Designing a minibinder against UPF0102 protein HKN73_19885

How do you take hold of a surface that is part polar backbone, part greasy side chain and part charge? That is the problem at this site on HKN73_19885, a UPF0102 protein from a Gemmatimonadota bacterium, where a strand lies beside a helix. Hydrogen bonds broken with water need replacing, while nonpolar groups need covering.

Target sequence: MRSSDTLGTGRAGEGLVRSLYQSRGWRCVDVNYRAGPKEIDLVVRKGAEVAFVEVKTRAASSGGGPLEQVGPRKIARVTAAARHWIHHRGARGERYRFDVAGVYLGARETTITIIHDAWRLS

Starting binder, 68 residues: MEEDEVRIRPGEGGTVTVEFRRGDETRRVPVPVPVPADTDDEADFIRLVLALAPVVLELLEREEEAER

The two are predicted to dock like this:
């Protein structure tokens, strides 16, 4: 039997992050953008600024700790997917950044932590 | 690099408290959302919070503007 925590948790976490960005004036322009084996969880835009957001979600049953850092391999994959997005969907004059969002889905508490501008295109 | 945080947890009298933290600023807002009786309702709780979060933030912003 499929665990609803695993599937529902991931989508709920991304939904929470999307809602938080939207409340801050960002528009969500893509979800789960894929470039081959590489993907970006969320792409959000506010004026000329575009943020590529990596979302990590933990449920209470997982015993999760603080927001886990994004490793170099994941950084490279997300960056490659972002370059693909920019080539196909970007506009002149836009500025690009990468954000990391952690979502903790506890039994009695949900926490969303966003690290803004965690890295940029090299 | 800037960090901010939103915490959603039970409050008093059948409310949910949403805490918004950015840097050293913290703001707490009670929201009339029923707290689930058990973990089986976790998805519904998250969905309700998603529906209300933009409204809560907009109300906070309006209160700040009105105080100027």
């Amino acid at each position: 039997m499929r665990s609803s925590d695993t599937l529902g948790t991931g989508r709920a976490g991304e939904g929470l992050v999307r809602s938080l960005y939207q409340s801050r004036g960002w528009r969500c322009v893509d979800v789960n953008y894929r470039a081959g084996p590489k993907e970006i969880d969320l792409v959000v835009r506010k004026g000329a600024e575009v943020a590529f957001v990596e979302v990590k979600t933990r449920a209470a049953s997982s015993g999760g700790g603080p927001l886990e850092q994004v490793g170099p391999r994941k950084i490279a994959r997300v960056t490659a997917a972002a370059r693909h997005w920019i080539h196909h969907r970007g506009a002149r004059g836009e500025r690009y950044r990468f954000d990391v969002a952690g979502v903790y889905l506890g039994a009695r508490e949900t926490t969303i932590t966003i690290i803004h501008d965690a890295w940029r295109l090299s | 690099m800037e960090e901010d945080e939103v915490r959603i947890r039970p409050g008093e009298g059948g409310t949910v408290t949403v805490e918004f933290r950015r840097g050293d600023e913290t703001r707490r807002v009670p929201v009339p959302v029923p707290v689930p009786a058990d973990t089986d309702d976790e998805a519904d709780f998250i969905r309700l919070v998603l529906a209300l979060a933009p409204v809560v933030l907009e109300l906070l912003e309006r209160e700040e503007e009105a105080e100027r």

The binder's first strand pairs with the target strand from T110 to H116, and its first helix rests on target L16 and S23. Every structure and outcome here is computed, and nothing has been measured. Each variant is compared with the parent sequence, the best design so far. Residues are the binder's unless assigned to the target.

1. Could swapping D to E at position 4 boost affinity? Prediction: yes, it likely does. Both acids sit in the first strand, form a salt bridge with target R24 and hydrogen-bond to target H116 and the backbone of target I114. The contacts are unchanged, though the longer side chain may reach its partners more comfortably. E4 is kept.

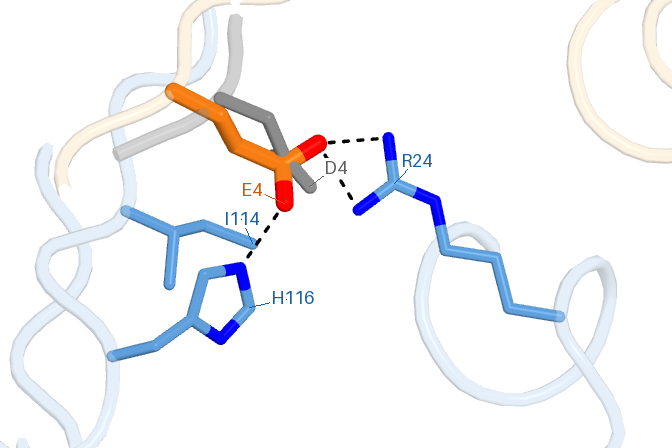
D to E at position 4 beside target R24, I114 and H116, with the old side chain gray, the new one orange and target residues blue. Dashes in these pictures mark polar contacts in a single prediction; the discussion ignores those that don't recur across predictions.

2. Do D to S at position 41, E to T at 42 and L to F at 57 do anything to binding? Prediction: yes, they strengthen it. None of the old residues steadily touches the target. Now the pose shifts: loop residue S41 grazes target A107, and in the first helix T42 meets target G106 and A107 while F57 lies against target S19, L20 and I112. An aromatic ring plausibly suits that largely nonpolar patch, but the swaps share the credit. All three are kept.

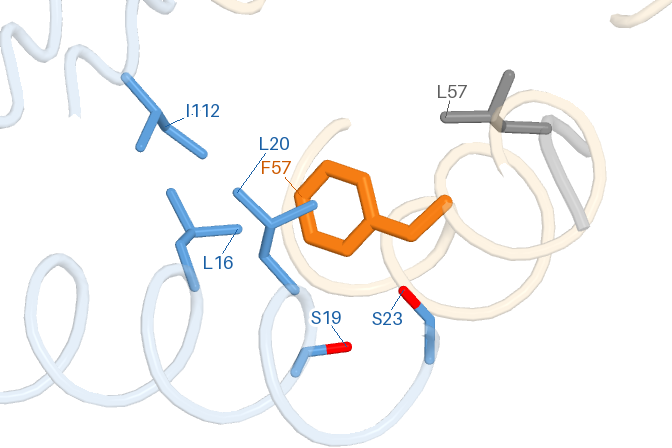
L to F at position 57, the old binder overlaid on the new pose, near target L16, S19, L20, S23 and I112.

3. In which direction does I to N at position 8 push binding? Prediction: sharply downward. I8 makes a backbone hydrogen bond to target T110, whereas the variant finds no reliable placement. Asparagine has the same backbone, so perhaps isoleucine's nonpolar bulk holds the strand in position. I8 stays.

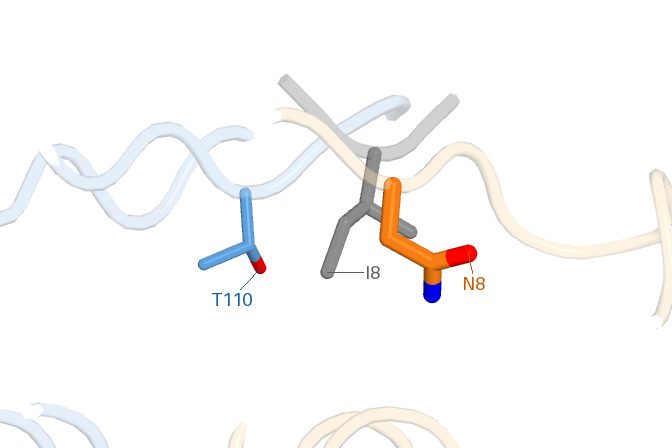
I to N at position 8, with target T110.

4. Are E to Y at position 5 and P to E at 10 good news or bad? Prediction: bad, binding suffers greatly. In the first strand, Y5 rests on target T113 but loses glutamate's hydrogen bond to it and the contact with target T111. E10 adds a backbone bond to target R108, which proline only leans on. The pose shifts, and T42 leaves target G106. Either swap could be responsible, and neither is kept.

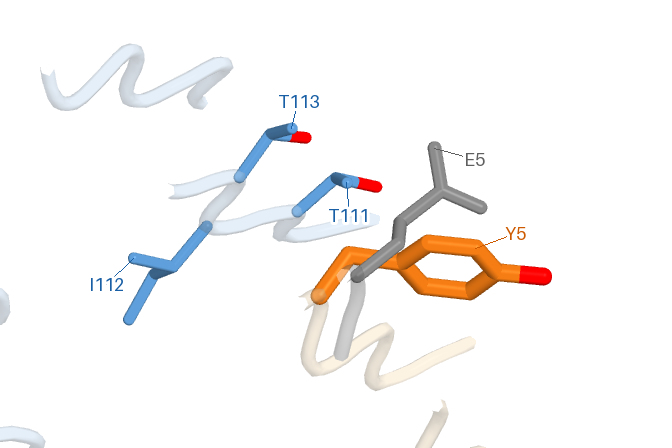
E to Y at position 5, with target T111, I112 and T113.

5. Should we expect M to N at position 1 and D to N at 40 to boost binding? Prediction: yes, a boost is likely. The terminal residue still touches target I115 but trades target A118 for D117, a reasonable neighbor for a polar amide. Loop position 40 loses a charge and has no steady target contact either way. We cannot tell which matters, and both are kept.

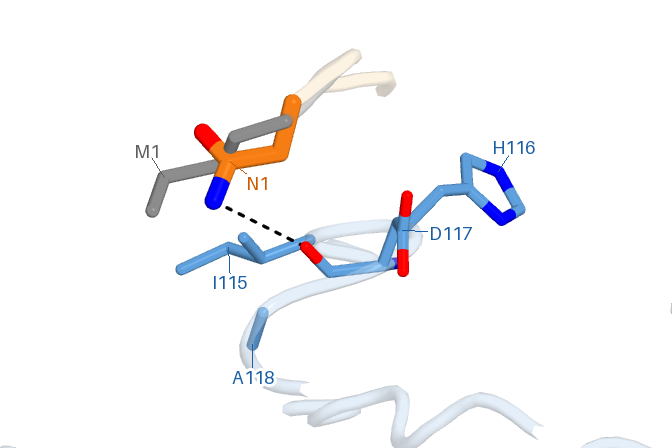
M to N at position 1, with target I115, H116, D117 and A118.

6. Were the binder to carry E to M at position 3 and R to T at 7, how would it fare? Prediction: about on par with the parent sequence. Along the strand, M3 rests on target T113 as glutamate does. T7 gives up the salt bridge to target E109 but hydrogen-bonds to target T111, possibly an even trade. The parent sequence stands.

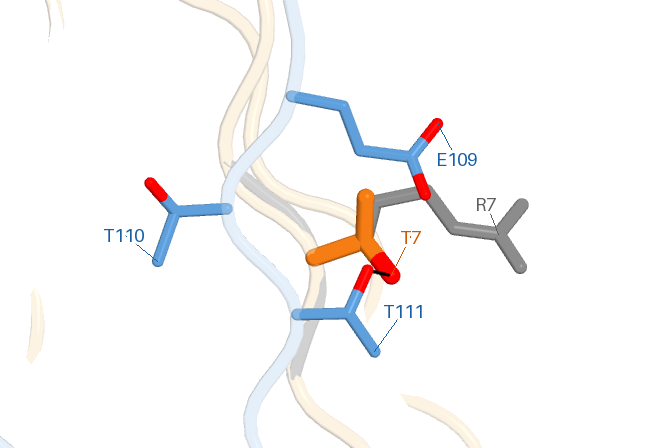
R to T at position 7, with target E109, T110 and T111.

7. Could P to Y at position 10 and D to E at 44 raise affinity? Prediction: no, they likely reduce it greatly. Y10 gains a backbone hydrogen bond to target R108, helix position 44 stays clear of the target, and T42 again loses target G106. Proline's rigidity at the strand's end may be worth more than the added bond, though it is not tested alone. Both swaps are dropped.

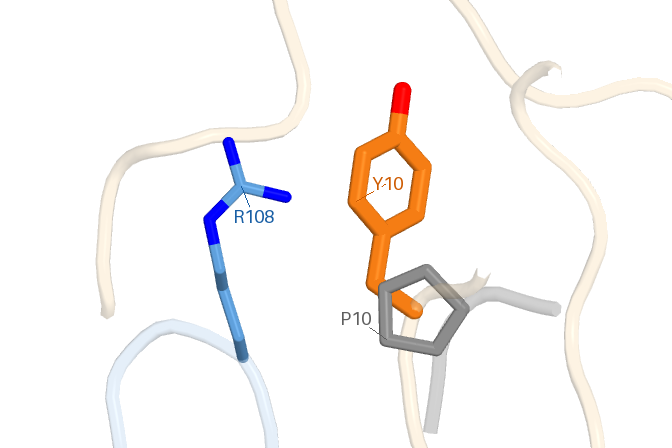
P to Y at position 10, with target R108.

8. Do E to Q at position 5, R to T at 7 and F to L at 45 change binding at all? Prediction: yes, they weaken it greatly. Q5 adds a hydrogen bond to target T113, and T7 repeats its earlier trade. In the helix, F45 spans target A107, R108 and E109, but leucine misses A107, and P10 and T42 also lose contacts. Since T7 appeared in a neutral variant, suspicion falls more on the other two. None is kept.

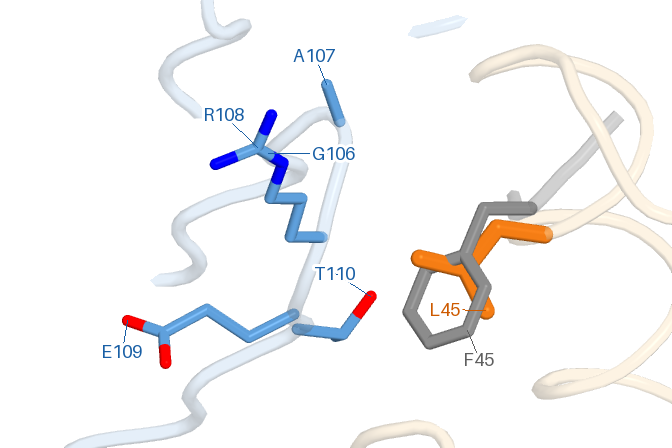
F to L at position 45, with target G106 through T110.

9. Which way does E to T at position 4 push binding? Prediction: nowhere, it stays about level. Threonine keeps the hydrogen bonds to target I114 and H116 but loses the salt bridge to target R24. E64 now pairs with that arginine, which may compensate. E4 stays.

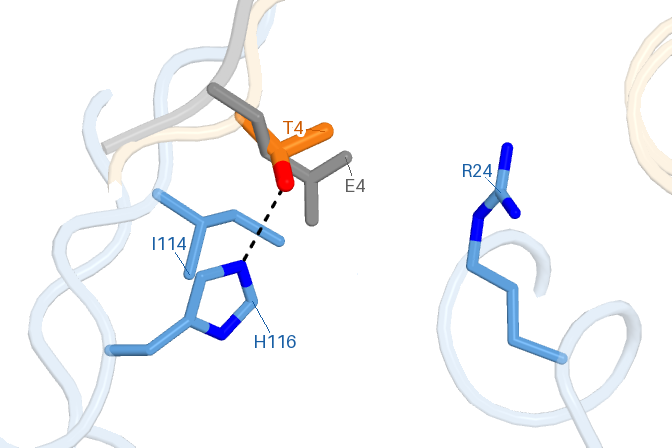
E to T at position 4, with target R24, I114 and H116.

10. What is the news for E to D at position 2, A to R at 43 and L to F at 60? Prediction: binding declines. D2 preserves the strand's contacts with target H116, and neither residue at 60 steadily touches the target. In the helix, A43 nestles against target L7, while arginine only brushes target D5 and L7. A long, charged side chain may fit poorly there, but the cause is not isolated. All are dropped.

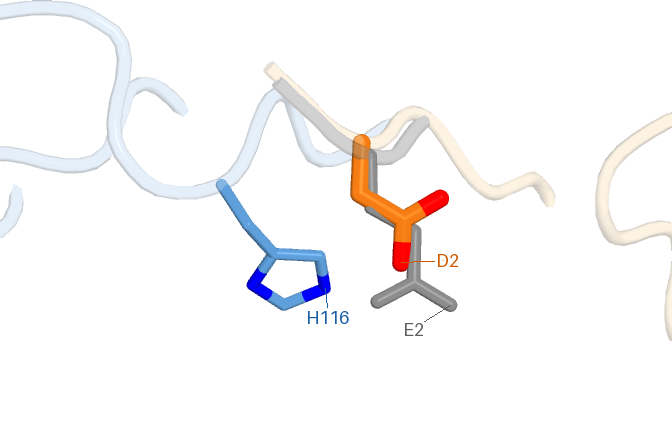
E to D at position 2, with target H116.

11. Should we expect a boost from E to A at position 4, R to E at 7 and P to L at 10? Prediction: no, expect a steep decline. A4 keeps only its backbone bond to target I114, letting go of target R24 and H116. E7 replaces a salt bridge with a like charge near target E109, probably a repulsion. L10 gains hydrogen bonds to target R108, yet the combination is discarded.

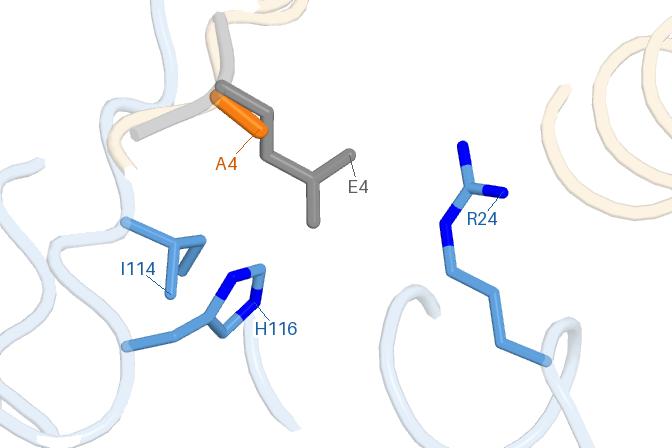
E to A at position 4, with target R24, I114 and H116.

12. How would a binder with E to F at position 4, R to N at 9 and A to K at 43 fare? Prediction: likely worse than the parent sequence. F4 lies against target L20, R24 and I114 but gives up the salt bridge and target H116, while E61 and E64 pair with target R24. N9 still touches target E109, and K43 only grazes target L7. Losing the histidine contact may contribute, since the neutral T4 retains it. None is kept.

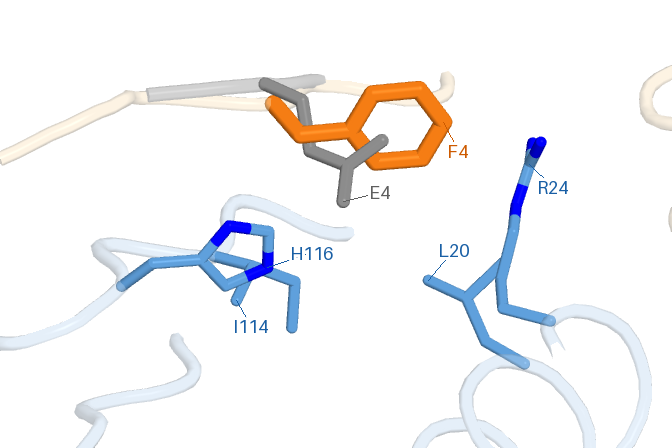
E to F at position 4, with target L20, R24, I114 and H116.

13. Could I to V at position 8, R to E at 9 and A to L at 43 improve affinity? Prediction: no, it likely falls a long way. V8 retains the backbone bond to target T110 with less nonpolar bulk. E9 leaves target E109, as an acid might, and merely skims target R108. L43 loses target L7, and E4 no longer lies against target H116. The parent sequence stands.

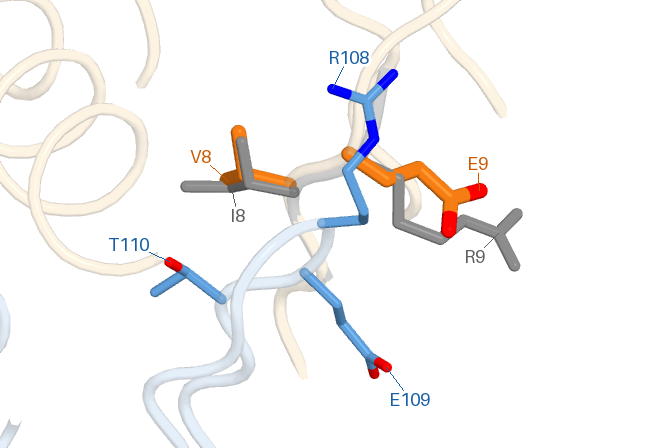
I to V at position 8 and R to E at 9, with target R108, E109 and T110.

14. Do E to L at position 3, I to V at 8 and A to L at 43 affect binding? Prediction: yes, they weaken it severely. L3 and V8 keep their contacts with target T113 and T110, respectively. L43 moves from target L7 to A12 and L16, the pose shifts, and T42 leaves target G106 and A107. This variant shares V8 and L43 with the previous one, which implicates that pair without separating them. All are dropped.

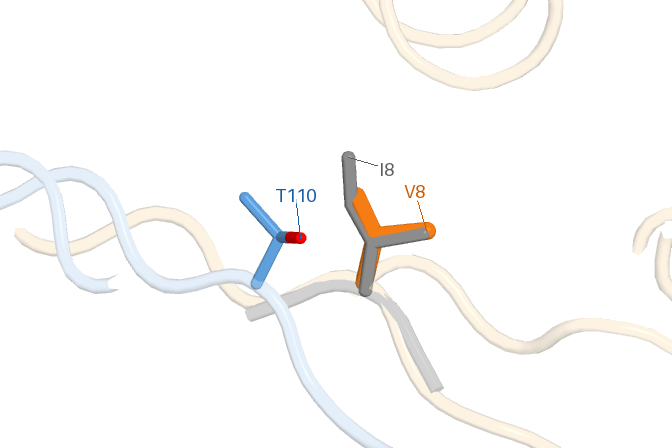
I to V at position 8, with target T110.

15. In which direction do E to Q at position 5, T to V at 39 and I to T at 46 push binding? Prediction: upward. Q5 keeps target T111 and adds a hydrogen bond to target T113. Loop position 39 stays away from the target. In the helix, T46 retains target L105 and adds target L7, while T42 gains target L105 and a hydrogen bond to the backbone of target A107. A smaller residue at 46 may let the helix settle better, though credit is shared. All three are kept.

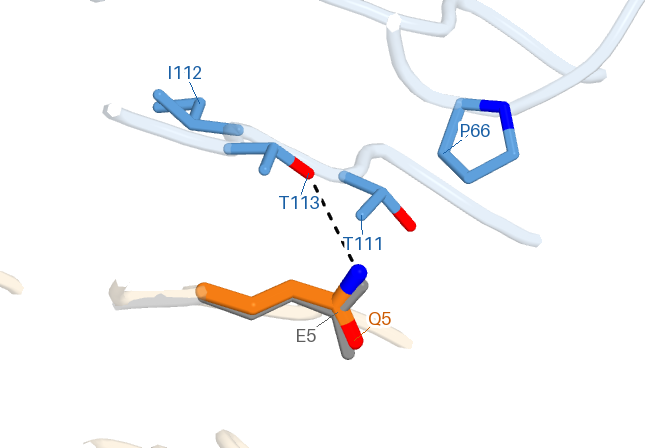
E to Q at position 5, with target P66, T111, I112 and T113.

16. Is F to L at position 45, on its own, good news or bad? Prediction: bad, binding drops sharply. Leucine still touches target R108 and E109 but loses target A107, and P10 comes away from target R108. The broad ring seems to brace this target loop in a way leucine cannot, which could also explain variant 8. F45 stays.

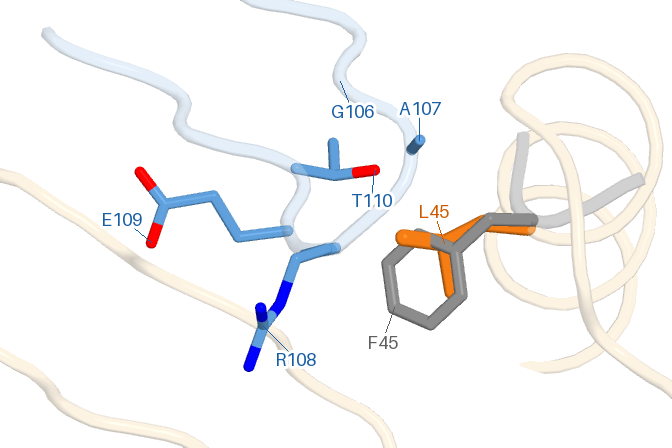
F to L at position 45, with target G106 through T110.

The best design overall is variant 15. Its interface is modelled with confidence, and it is predicted to bind far better than the starting design.

Final sequence: NEEEQVRIRPGEGGTVTVEFRRGDETRRVPVPVPVPADVNSTADFTRLVLALAPVVFELLEREEEAER

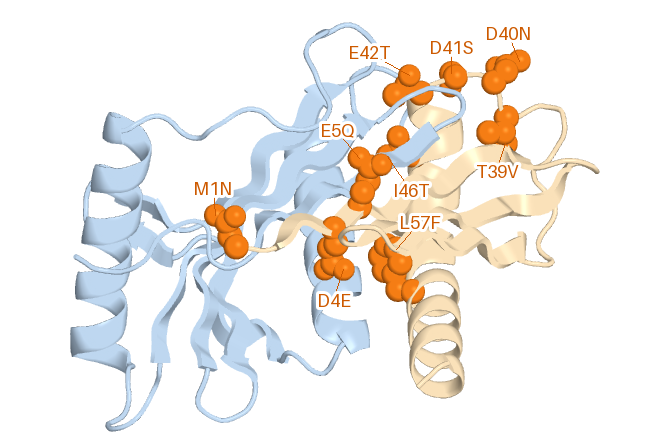
The final complex, with the target pale blue, the binder pale orange and side chains changed from the start as orange spheres.

So what does this target want? The predictions favor a paired strand, with binder positions 2, 4, 6 and 8 making backbone hydrogen bonds to target H116, I114, I112 and T110. Position 4 does best with a polar side chain that bonds to target H116, either glutamate or threonine, and position 8 with nonpolar isoleucine. On the helix, they favor aromatic F45 against the target loop at A107 and R108. Changes tested only in groups also support F57 over target L20 and I112, small threonines at 42 and 46 near target L105, Q5 beside target T113 and N1 near target D117.

The clearest things to avoid, by these predictions, are asparagine at 8 and leucine at 45. With less certainty, they also discourage acids at 7 or 9 near target E109, enlarging A43, trimming I8 to valine and replacing P10, even when the replacement adds a hydrogen bond.